Antibody Variants Against a Microsporidian Cytochrome b5 Heme-Binding Domain-Containing Protein

Target, cytochrome b5 heme-binding domain-containing protein from Microsporidia: MDLIRWSREKHRDPSFAPLTADEVSKHNRSDDCWIIMDGVVYDVTDFLRLHPGGVDTIMEYAGKDCTDAFNQAHGYINKNELLFNSIVGVVVER
Starting antibody, heavy-chain and light-chain variable domains, each numbered sequentially: VH: QVQLVQSGGGLVQPGGSLRVSCAASGFTLSHFNMDWVRQAPGKGFEWVGRSKNKKDGYTTEYAASVRGRFTISRHTSEDLLYLELNTVKTEDTAVYFCARALTLHFGIGVSLNLLPIWGQGTMVTVSS VL: DIQMTQSPSSVSASVGDRVIITCRASQGIDNELAWYQQKPGRAPRLLIYDADLLASGVPSRFSGRGSGTEFTLTINSLQPEDFATYYCQQLDNLPLTFGGGTKVEIK

Modelled complex:
Amino acid sequence: MDLIRWSREKHRDPSFAPLTADEVSKHNRSDDCWIIMDGVVYDVTDFLRLHPGGVDTIMEYAGKDCTDAFNQAHGYINKNELLFNSIVGVVVER
Amino acid sequence: QVQLVQSGGGLVQPGGSLRVSCAASGFTLSHFNMDWVRQAPGKGFEWVGRSKNKKDGYTTEYAASVRGRFTISRHTSEDLLYLELNTVKTEDTAVYFCARALTLHFGIGVSLNLLPIWGQGTMVTVSS
Amino acid sequence: DIQMTQSPSSVSASVGDRVIITCRASQGIDNELAWYQQKPGRAPRLLIYDADLLASGVPSRFSGRGSGTEFTLTINSLQPEDFATYYCQQLDNLPLTFGGGTKVEIK
């Protein structure tokens, strides 16, 4: 299973709550993992728990902004539409 | 920003040799499988071959139509991909594209055979 | 090798028309199919991957569907910039193989 299919099967309402980068950075463990892409925060914890062997590159960016790295590898992906069910907030500048 | 810039190409006589090049910009070439795909004038696409990434030893695979005549290689320090066309035939006349195949980076499991990034193409004409 | 059969070979259409392009695989490939758009003298542009996922920057008037051996690309309300040649590609196995193309022309 991959991140795209996992996210599409998730039946969770997104949250667009304002979050600071400092708050997001605390979610940096394999059992509590958030990532930031284009200012949107995604909770990918359950994906990592279910699929630990294939996602080491996600852990490199746990609690961090992975926009440039993701776009370099997967610029063809429509991130917000695809990962909609994993959204937990948006990053704000204070 | 991520792009492939091709060079080389041109006119070559049947039985001759030619090298075309592909340079990575905005990403590290060694992390990706790289493919060559050709398009004869007015025709569709034919896959030529693949160089696997550094993790997989840069091993290569070729279409039956070019196996033994074409060689895919990389410049280890310069982020360059090469296609060497040897013993060329008139049916090798085509625009040659390099393309970056997908990677499993970030756990994305779209097929590794997807080609989201293409170079601009290089024309090779085999004619007496 | 997986043979990809694409139809029609060409379509003559007007702006605003719906265009449907069909691609058939010689064996089951699940959802492992991509669609590309190519304009003369240019590299192909990825439109759709995994049969129905729209690539970034591709207008929503493009859609894909299908699985197994039968796949379609639909262009709803054709626009002037959509006159091009369209190709499918199976993503299942080497050698990579492509449909023969469908040229969409202005009527």
């Amino acid at each position: 299973m991959d991140l795209i299919r996992w996210s599409r099967e998730k039946h969770r309402d997104p949250s667009f709550a304002p979050l600071t980068a400092d708050e997001v950075s605390k979610h940096n463990r394999s059992d509590d993992c958030w990532i930031i892409m284009d200012g949107v925060v995604y909770d990918v914890t359950d994906f990592l728990r279910l699929h630990p062997g294939g996602v080491d590159t996600i852990m490199e960016y746990a609690g961090k902004d992975c926009t440039d790295a993701f776009n370099q590898a997967h610029g063809y992906i429509n991130k917000n539409e695809l990962l909609f069910n994993s959204i937990v907030g948006v990053v704000v500048e204070r | 920003q991520v792009q492939l810039v091709q060079s080389g190409g041109g006119l070559v006589q049947p039985g001759g040799s030619l090298r075309v090049s592909c340079a990575a910009s905005g990403f590290t070439l060694s992390h990706f499988n790289m493919d060559w795909v050709r398009q004869a004038p007015g025709k569709g696409f034919e896959w030529v071959g693949r160089s696997k990434n550094k993790k997989d030893g840069y091993t290569t695979e070729y279409a039956a139509s070019v196996r033994g005549r074409f060689t895919i290689s990389r410049h280890t320090s310069e982020d360059l991909l090469y296609l060497e066309l040897n013993t060329v035939k008139t049916e090798d006349t085509a625009v040659y594209f390099c393309a970056r195949a997908l990677t499993l980076h970030f756990g994305i499991g779209v097929s590794l055979n997807l080609l989201p990034i293409w170079g601009q193409g290089t024309m090779v004409t085999v004619s007496s | 090798d997986i043979q990809m059969t694409q139809s029609p070979s060409s379509v003559s259409a007007s702006v605003g028309d719906r265009v449907i392009i069909t691609c058939r695989a010689s064996q089951g490939i699940d959802n492992e199919l991509a669609w590309y758009q190519q304009k003369p003298g240019r590299a192909p542009r990825l439109l759709i991957y995994d049969a129905d996922l729209l690539a970034s920057g591709v207008p929503s008037r493009f859609s894909g569907r299908g699985s197994g051996t039968e796949f379609t690309l639909t262009i709803n309300s054709l626009q002037p910039e959509d006159f091009a040649t369209y190709y499918c590609q199976q993503l299942d196995n080497l050698p990579l193989t492509f449909g023969g193309g469908t040229k969409v022309e202005i009527k």

Every structure and binding effect below is computed from models, not measured, so read each one as a prediction.

1. Q: In the heavy-chain CDR-H3 loop, F106 packs against the target's I58, Y61, C66, A69 and F70, and its backbone hydrogen-bonds to T57. Next door, G107 pairs backbone to backbone with the target's L3. Does the F106L + G107F variant hold on to the target more tightly?
A: Seemingly not; its predicted grip loosens. The model cannot settle where either new side chain sits. Leucine lacks phenylalanine's ring and phenylalanine is far bulkier than glycine, so either mutation could be to blame. The parent sequence stays as it was.

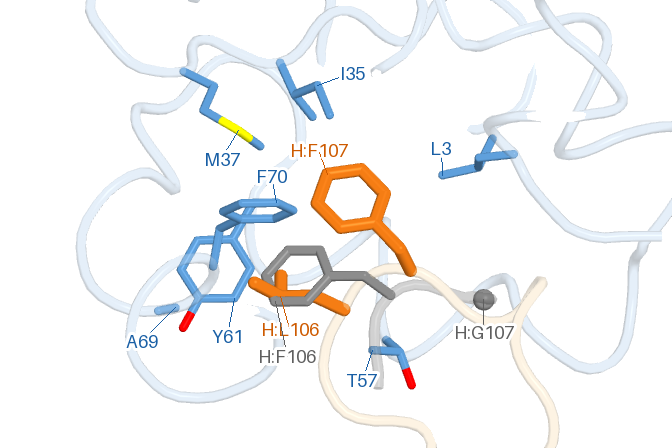
Heavy-chain F106L + G107F, with the old side chains in gray, the new ones in orange and target residues including L3, T57, Y61 and F70 in blue. Throughout, dashed lines are the polar contacts of just the one model drawn; the text follows the consensus of the predictions, so the two can differ.

2. Q: Heavy-chain V110, also in CDR-H3, makes only light contact with the target's D2, I4 and Y76. Is the V110P variant predicted to bind the target less well than the parent sequence?
A: Yes, weaker binding is predicted. The new proline has no trustworthy modelled position, so its contacts can't be read. Proline stiffens a backbone, which may upset the loop here. The parent is kept.

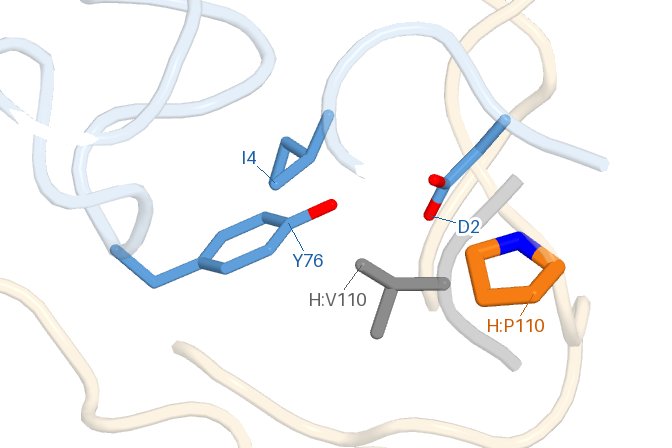
Heavy-chain V110P beside the target's D2, I4 and Y76.

3. Q: Heavy-chain G109 grazes the target's D2, while light-chain A55, in CDR-L2, grazes Y76. Would G109N + A55W be a step backward for this binder?
A: Yes, binding is predicted to worsen. Neither replacement is placed reliably. Tryptophan is much larger than alanine and may not fit, but the pair was tested together, so the blame can't be assigned. The parent is unchanged.

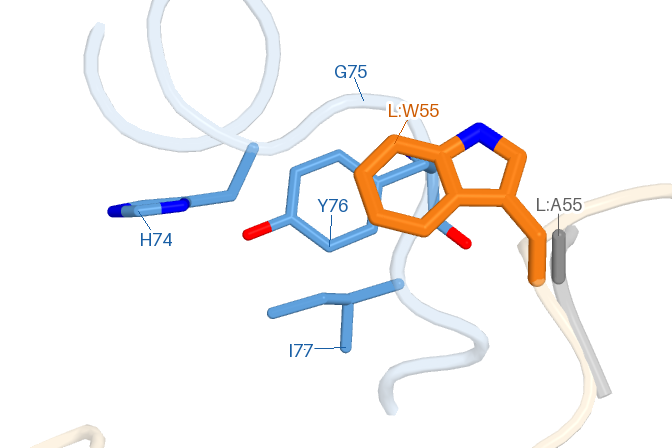
Light-chain A55W laid onto the earlier design's pose, near the target's H74, G75, Y76 and I77.

4. Q: Heavy-chain L104, in CDR-H3, has no lasting contact with the target. Light-chain Y49, a framework residue, packs against the target's Y76. Does the L104F + Y49R variant hold on more tightly?
A: Seemingly not; the predicted grip loosens. The modelled positions of both new residues are too uncertain to interpret. One plausible cause is that arginine swaps an aromatic ring for a charged chain beside Y76, though L104F may contribute. The parent stands.

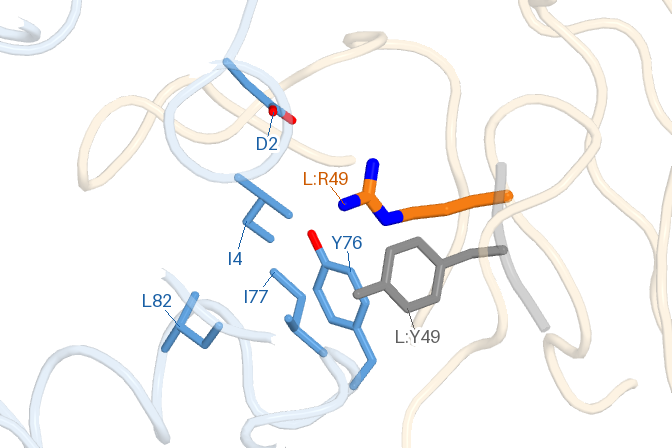
Light-chain Y49R, with the target's D2, I4, Y76, I77 and L82.

5. Q: Heavy-chain F27, in CDR-H1, packs against the target's Q72. Heavy-chain L102, in CDR-H3, packs against H74 and Y76. Is the F27Y + L102P variant predicted to bind less well than the parent sequence?
A: No; much better binding is predicted. Y27 still covers Q72, and P102 keeps Y76 but gives up H74. Elsewhere, light-chain D50 gains a salt bridge with the target's R5, while heavy-chain G26 loses its backbone hydrogen bond to Q72. The new pairing of opposite charges may help, but the contacts don't show which mutation matters more. Both are carried forward in the new parent.

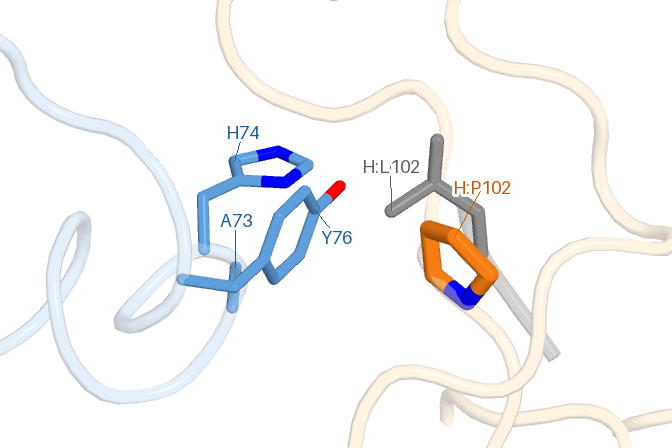
Heavy-chain L102P facing the target's A73, H74 and Y76.

6. Q: Heavy-chain Y27 now lies against the target's Q72. Would Y27R be a step backward for this binder?
A: No, more like standing still, by prediction. R27 also packs against Q72, and heavy-chain I108 picks up contact with the target's L3. Glutamine is polar and uncharged, so it may accept either side chain. The parent keeps Y27.

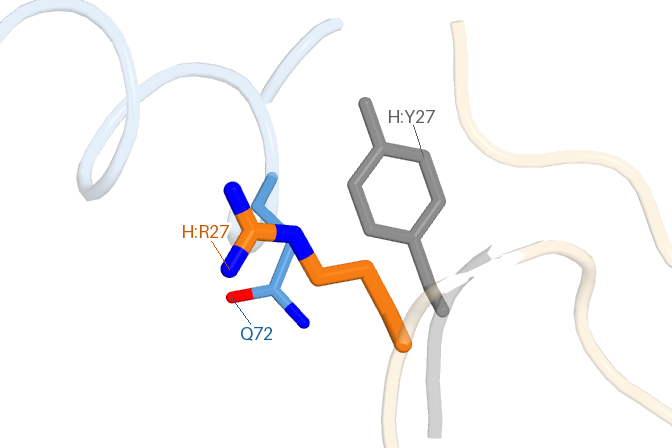
Heavy-chain Y27R next to the target's Q72.

7. Q: Light-chain Y49 packs against the target's Y76. Does the Y49P variant hold on to the target more tightly?
A: Seemingly not; its grip is predicted to loosen. P49 rests on the target's M1 instead of Y76, and heavy-chain I108 loses I77. The likely cost is the aromatic ring that had been paired with Y76. Y49 remains in the parent.

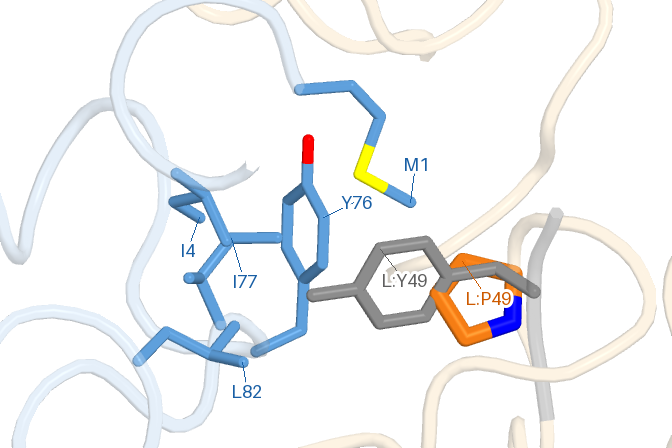
Light-chain Y49P, with the target's M1, I4, Y76, I77 and L82.

8. Q: Heavy-chain F106 packs against the target's I58, Y61, C66, A69 and F70, with a backbone hydrogen bond to T57. Is the F106L variant, this time without a change at G107, predicted to bind less well than the parent sequence?
A: Yes, weaker binding is predicted. L106 keeps the backbone bond and still reaches Y61, C66 and F70, but loses I58 and A69. Heavy-chain H105 gains A73 and V110 gains Y76, apparently without making up the difference. The smaller, non-aromatic side chain probably fills the greasy pocket less well. F106 stays.

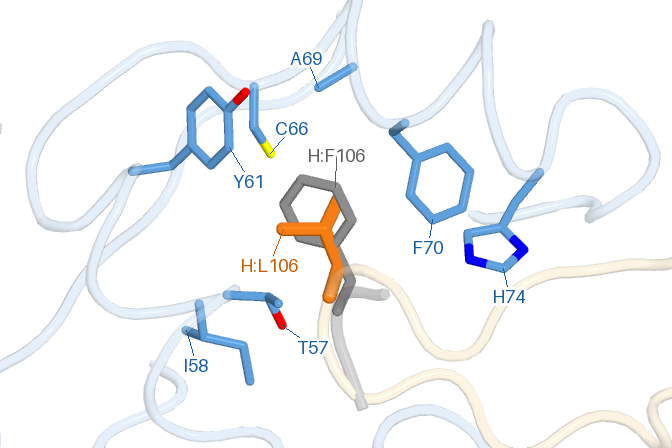
Heavy-chain F106L among target residues including T57, I58, Y61, C66, A69 and F70.

9. Q: Heavy-chain F32, in CDR-H1, packs against the target's A73. Would F32Y be a step backward for this binder?
A: No, a predicted step forward. Y32 itself touches Q72 and A73 only lightly, but heavy-chain G26 regains its backbone hydrogen bond to Q72 and I108 gains L3. Tyrosine's added polarity may suit the surroundings of Q72 better. F32Y joins the parent sequence.

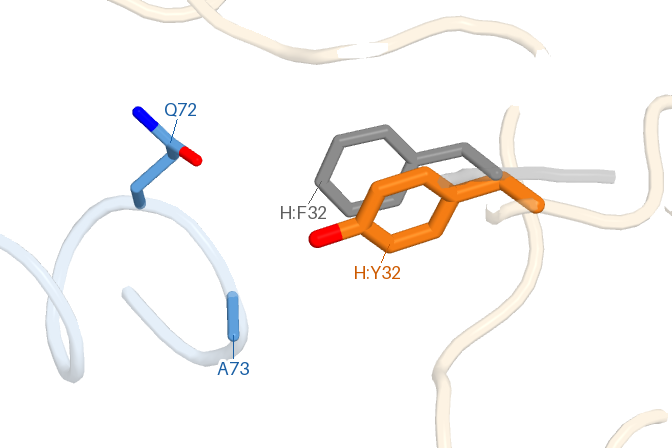
Heavy-chain F32Y near the target's Q72 and A73.

10. Q: Heavy-chain V110 brushes the target's D2, I4 and Y76, and light-chain N31, in CDR-L1, brushes R5. Does the V110P + N31D variant hold on more tightly?
A: Seemingly not; the predicted grip loosens. P110 packs against Y76, yet heavy-chain L114 and light-chain Y49 both lose that same residue. D31 still only brushes R5, so its negative charge brings no clear gain. The poorer hold on Y76 may explain the result. Neither mutation is kept.

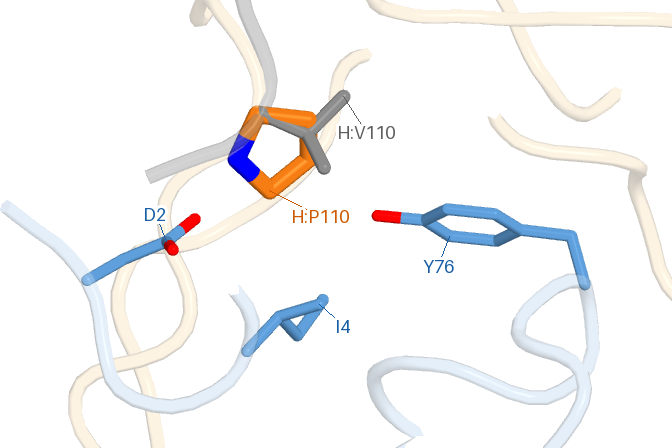
Heavy-chain V110P in the two-mutation variant, with the target's D2, I4 and Y76.

11. Q: Heavy-chain V110 has the same light contacts with D2, I4 and Y76. Is V110P, now without the light-chain mutation, predicted to bind less well than the parent sequence?
A: Yes, weaker binding is predicted. P110 again packs against Y76 while L114 and Y49 let go of it. So the proline alone is enough to lower the prediction, perhaps because its rigidity shifts the neighbouring contacts. V110 remains.

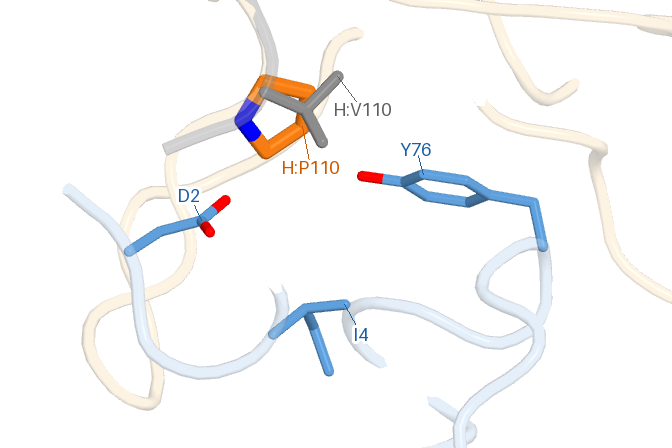
Heavy-chain V110P as a single mutation, with the target's D2, I4 and Y76.

12. Q: Heavy-chain H31, in CDR-H1, and light-chain E32, in CDR-L1, have no stable contact with the target. Would H31R + E32D be a step backward for this binder?
A: Yes, binding is predicted to worsen. R31 and D32 make no stable contact either, so the interface offers no explanation. The parent is untouched.

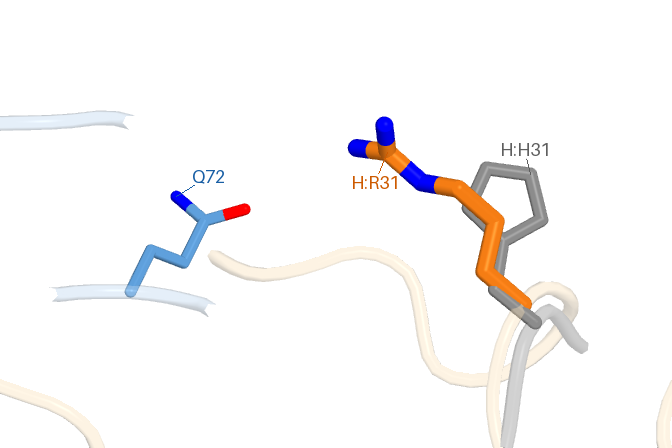
Heavy-chain H31R, with the target's Q72 as the nearby residue.

13. Q: Heavy-chain I108, in CDR-H3, packs against the target's L3, I4, F70, H74 and I77. Light-chain L53, in CDR-L2, lightly touches I4 and R8. Does the I108Q + L53M variant hold on to the target more tightly?
A: Seemingly not; its grip is predicted to loosen badly. Q108 packs against D2, I4, H74 and I77, and its side chain hydrogen-bonds to the backbone of I4, but L3 and F70 are lost. M53 touches only R8. A polar side chain in a largely greasy site is a likely cause, though L53M was not tested separately. The parent holds.

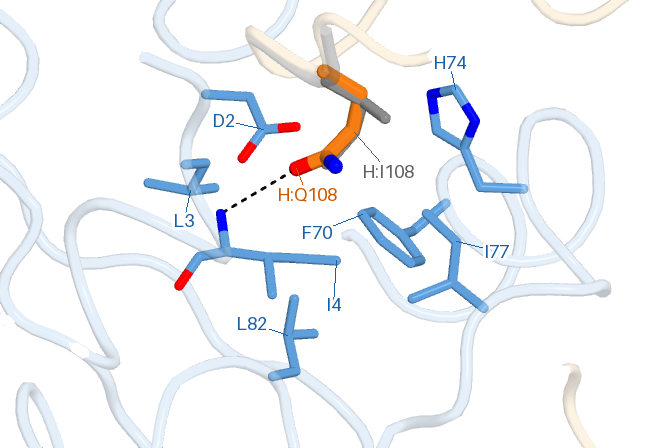
Heavy-chain I108Q, with target residues including D2, L3, I4, F70, H74 and I77.

14. Q: Heavy-chain F106 packs against T57, I58, Y61, C66, A69 and F70, and its backbone bonds to T57. Light-chain L54, in CDR-L2, lightly touches the target's N78. Is the F106M + L54N variant predicted to bind less well than the parent sequence?
A: Yes, weaker binding is predicted. M106 keeps the backbone bond but packs only against Y61, C66 and F70; N54 touches N78 as before. Heavy-chain T103 gains A73 and V110 gains Y76, while light-chain Y49 loses Y76. Methionine is greasy but has no ring, which may leave the pocket less well filled. Both mutations are dropped.

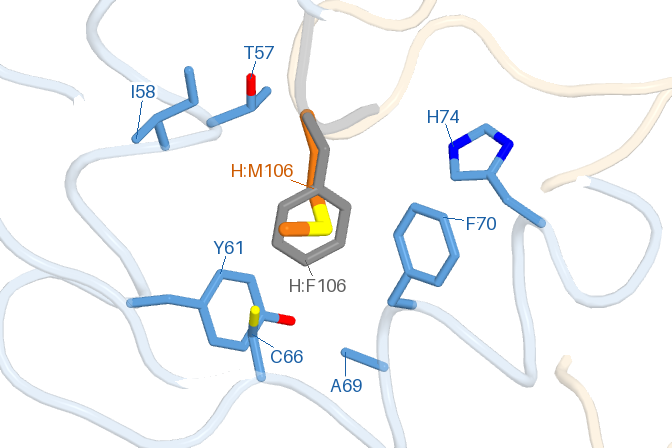
Heavy-chain F106M among target residues including T57, I58, Y61, C66, A69 and F70.

15. Q: Take the same F106, with the same contacts, together with heavy-chain V110 and its light touches on D2, I4 and Y76. Would F106T + V110Y be a step backward for this binder?
A: Yes, binding is predicted to worsen greatly. The model gives no dependable position for either new residue. Threonine is small and partly polar, probably a poor match for a greasy pocket, but V110Y could share the blame. The parent is kept.

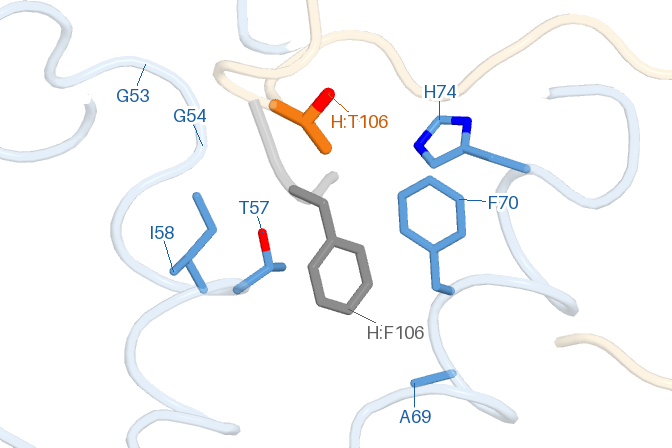
Heavy-chain F106T laid onto the earlier design's pose, near target residues including T57, I58, A69 and F70.

16. Q: Heavy-chain K52, in CDR-H2, has no stable contact with the target. Does the K52R variant hold on more tightly?
A: Seemingly not; its predicted grip stays similar. R52 makes no stable contact either, and the positive charge is preserved. K52 stays.

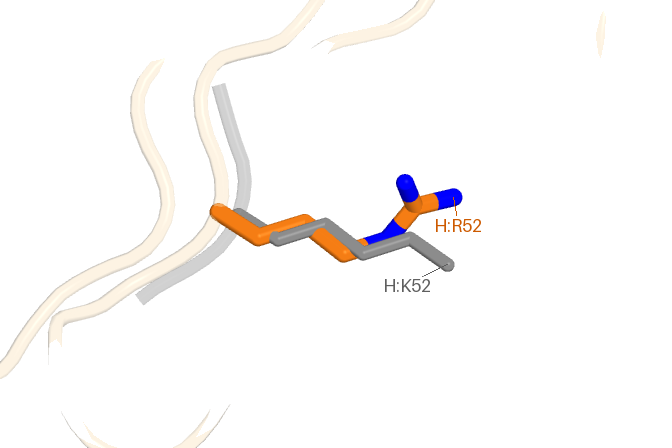
Heavy-chain K52R, with no target residue close enough to draw.

17. Q: Heavy-chain G109 makes a backbone hydrogen bond to the target's D2, and neighbouring V110 lightly touches D2, I4 and Y76. Is the G109K + V110P variant predicted to bind less well than the parent sequence?
A: No; better binding is predicted. K109 keeps the backbone bond and also packs against D2, while P110 lightly touches D2, H74 and Y76. Lysine's positive charge probably suits the negative D2. V110P alone lowered the prediction, so its effect seems to depend on its neighbour, although G109K alone was not tested. Both mutations enter the parent.

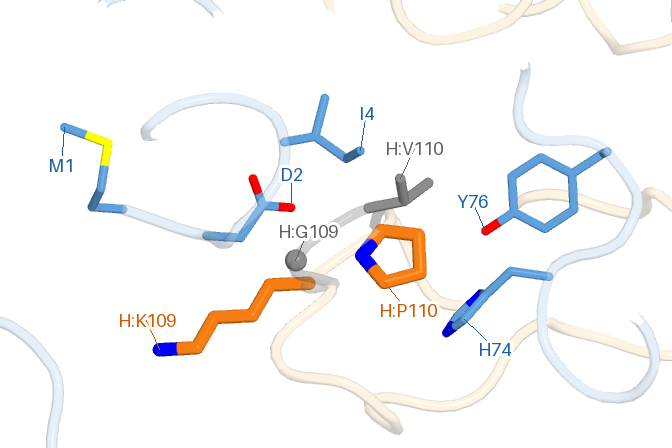
Heavy-chain G109K + V110P, with the target's M1, D2, I4, H74 and Y76.

18. Q: Light-chain L96, in CDR-L3, has no stable contact with the target. Would L96I be a step backward for this binder?
A: No, more like standing still, by prediction. I96 makes no stable contact either, and the two side chains are similar in size and greasiness. L96 is retained.

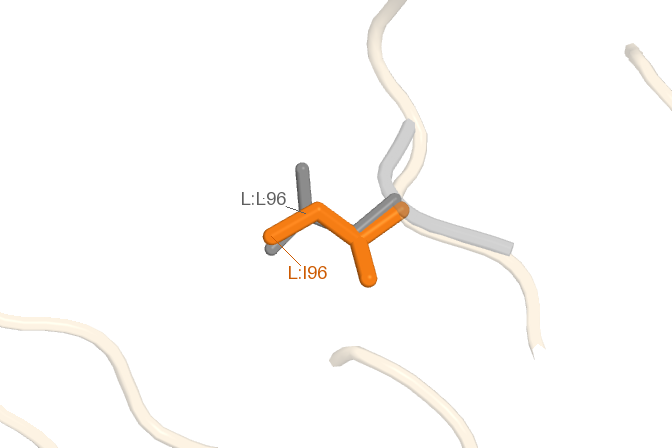
Light-chain L96I, with no target residue close enough to draw.

The best design overall is the parent from the seventeenth trial. It carries heavy-chain F27Y, F32Y, L102P, G109K and V110P on an unchanged light chain, and is predicted to bind far better than the start.

Best design, heavy-chain and light-chain variable domains: VH: QVQLVQSGGGLVQPGGSLRVSCAASGYTLSHYNMDWVRQAPGKGFEWVGRSKNKKDGYTTEYAASVRGRFTISRHTSEDLLYLELNTVKTEDTAVYFCARAPTLHFGIKPSLNLLPIWGQGTMVTVSS VL: DIQMTQSPSSVSASVGDRVIITCRASQGIDNELAWYQQKPGRAPRLLIYDADLLASGVPSRFSGRGSGTEFTLTINSLQPEDFATYYCQQLDNLPLTFGGGTKVEIK

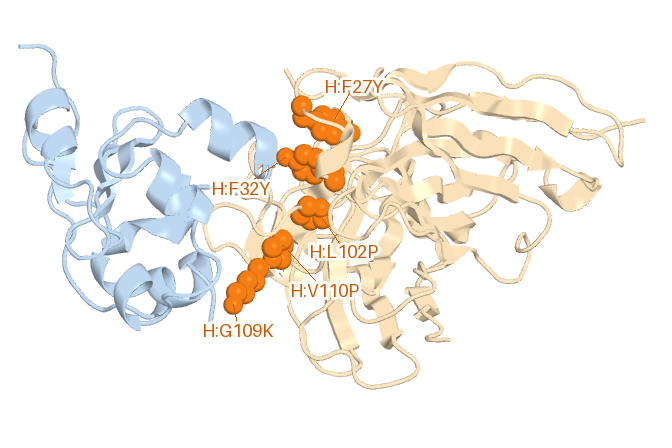
The whole complex, with the target in pale blue, the antibody in pale orange and the side chains that differ from the start as orange spheres.

What does this target want from a binder? The predictions favor a large aromatic side chain at heavy-chain 106, filling the pocket around the target's I58, Y61, C66, A69 and F70. Leucine, methionine and threonine all appeared in variants predicted to be weaker there, and leucine was also tested alone. At heavy-chain 108, they favor a greasy side chain against L3, I4, F70 and I77; glutamine looks poor, with some doubt because L53M came with it.

The target's Y76 is a broad landing spot for heavy-chain P102, L114 and P116 and light-chain L46, Y49 and S56. The predictions favor keeping tyrosine at light-chain 49, since proline alone weakened the predicted hold. Near Q72, heavy-chain 27 accepts tyrosine or arginine, and tyrosine is favored at 32. Heavy-chain R100 also appears to help here, its side chain hydrogen-bonding to the backbone of Q72 and A73.

Beside the acidic D2, lysine at heavy-chain 109 looks promising together with proline at 110. The predictions advise against that proline while 109 is still glycine. Finally, a residue that never touches the target isn't automatically free to change: K52R and L96I made little predicted difference, but H31R + E32D was predicted to weaken binding for reasons the contacts don't reveal.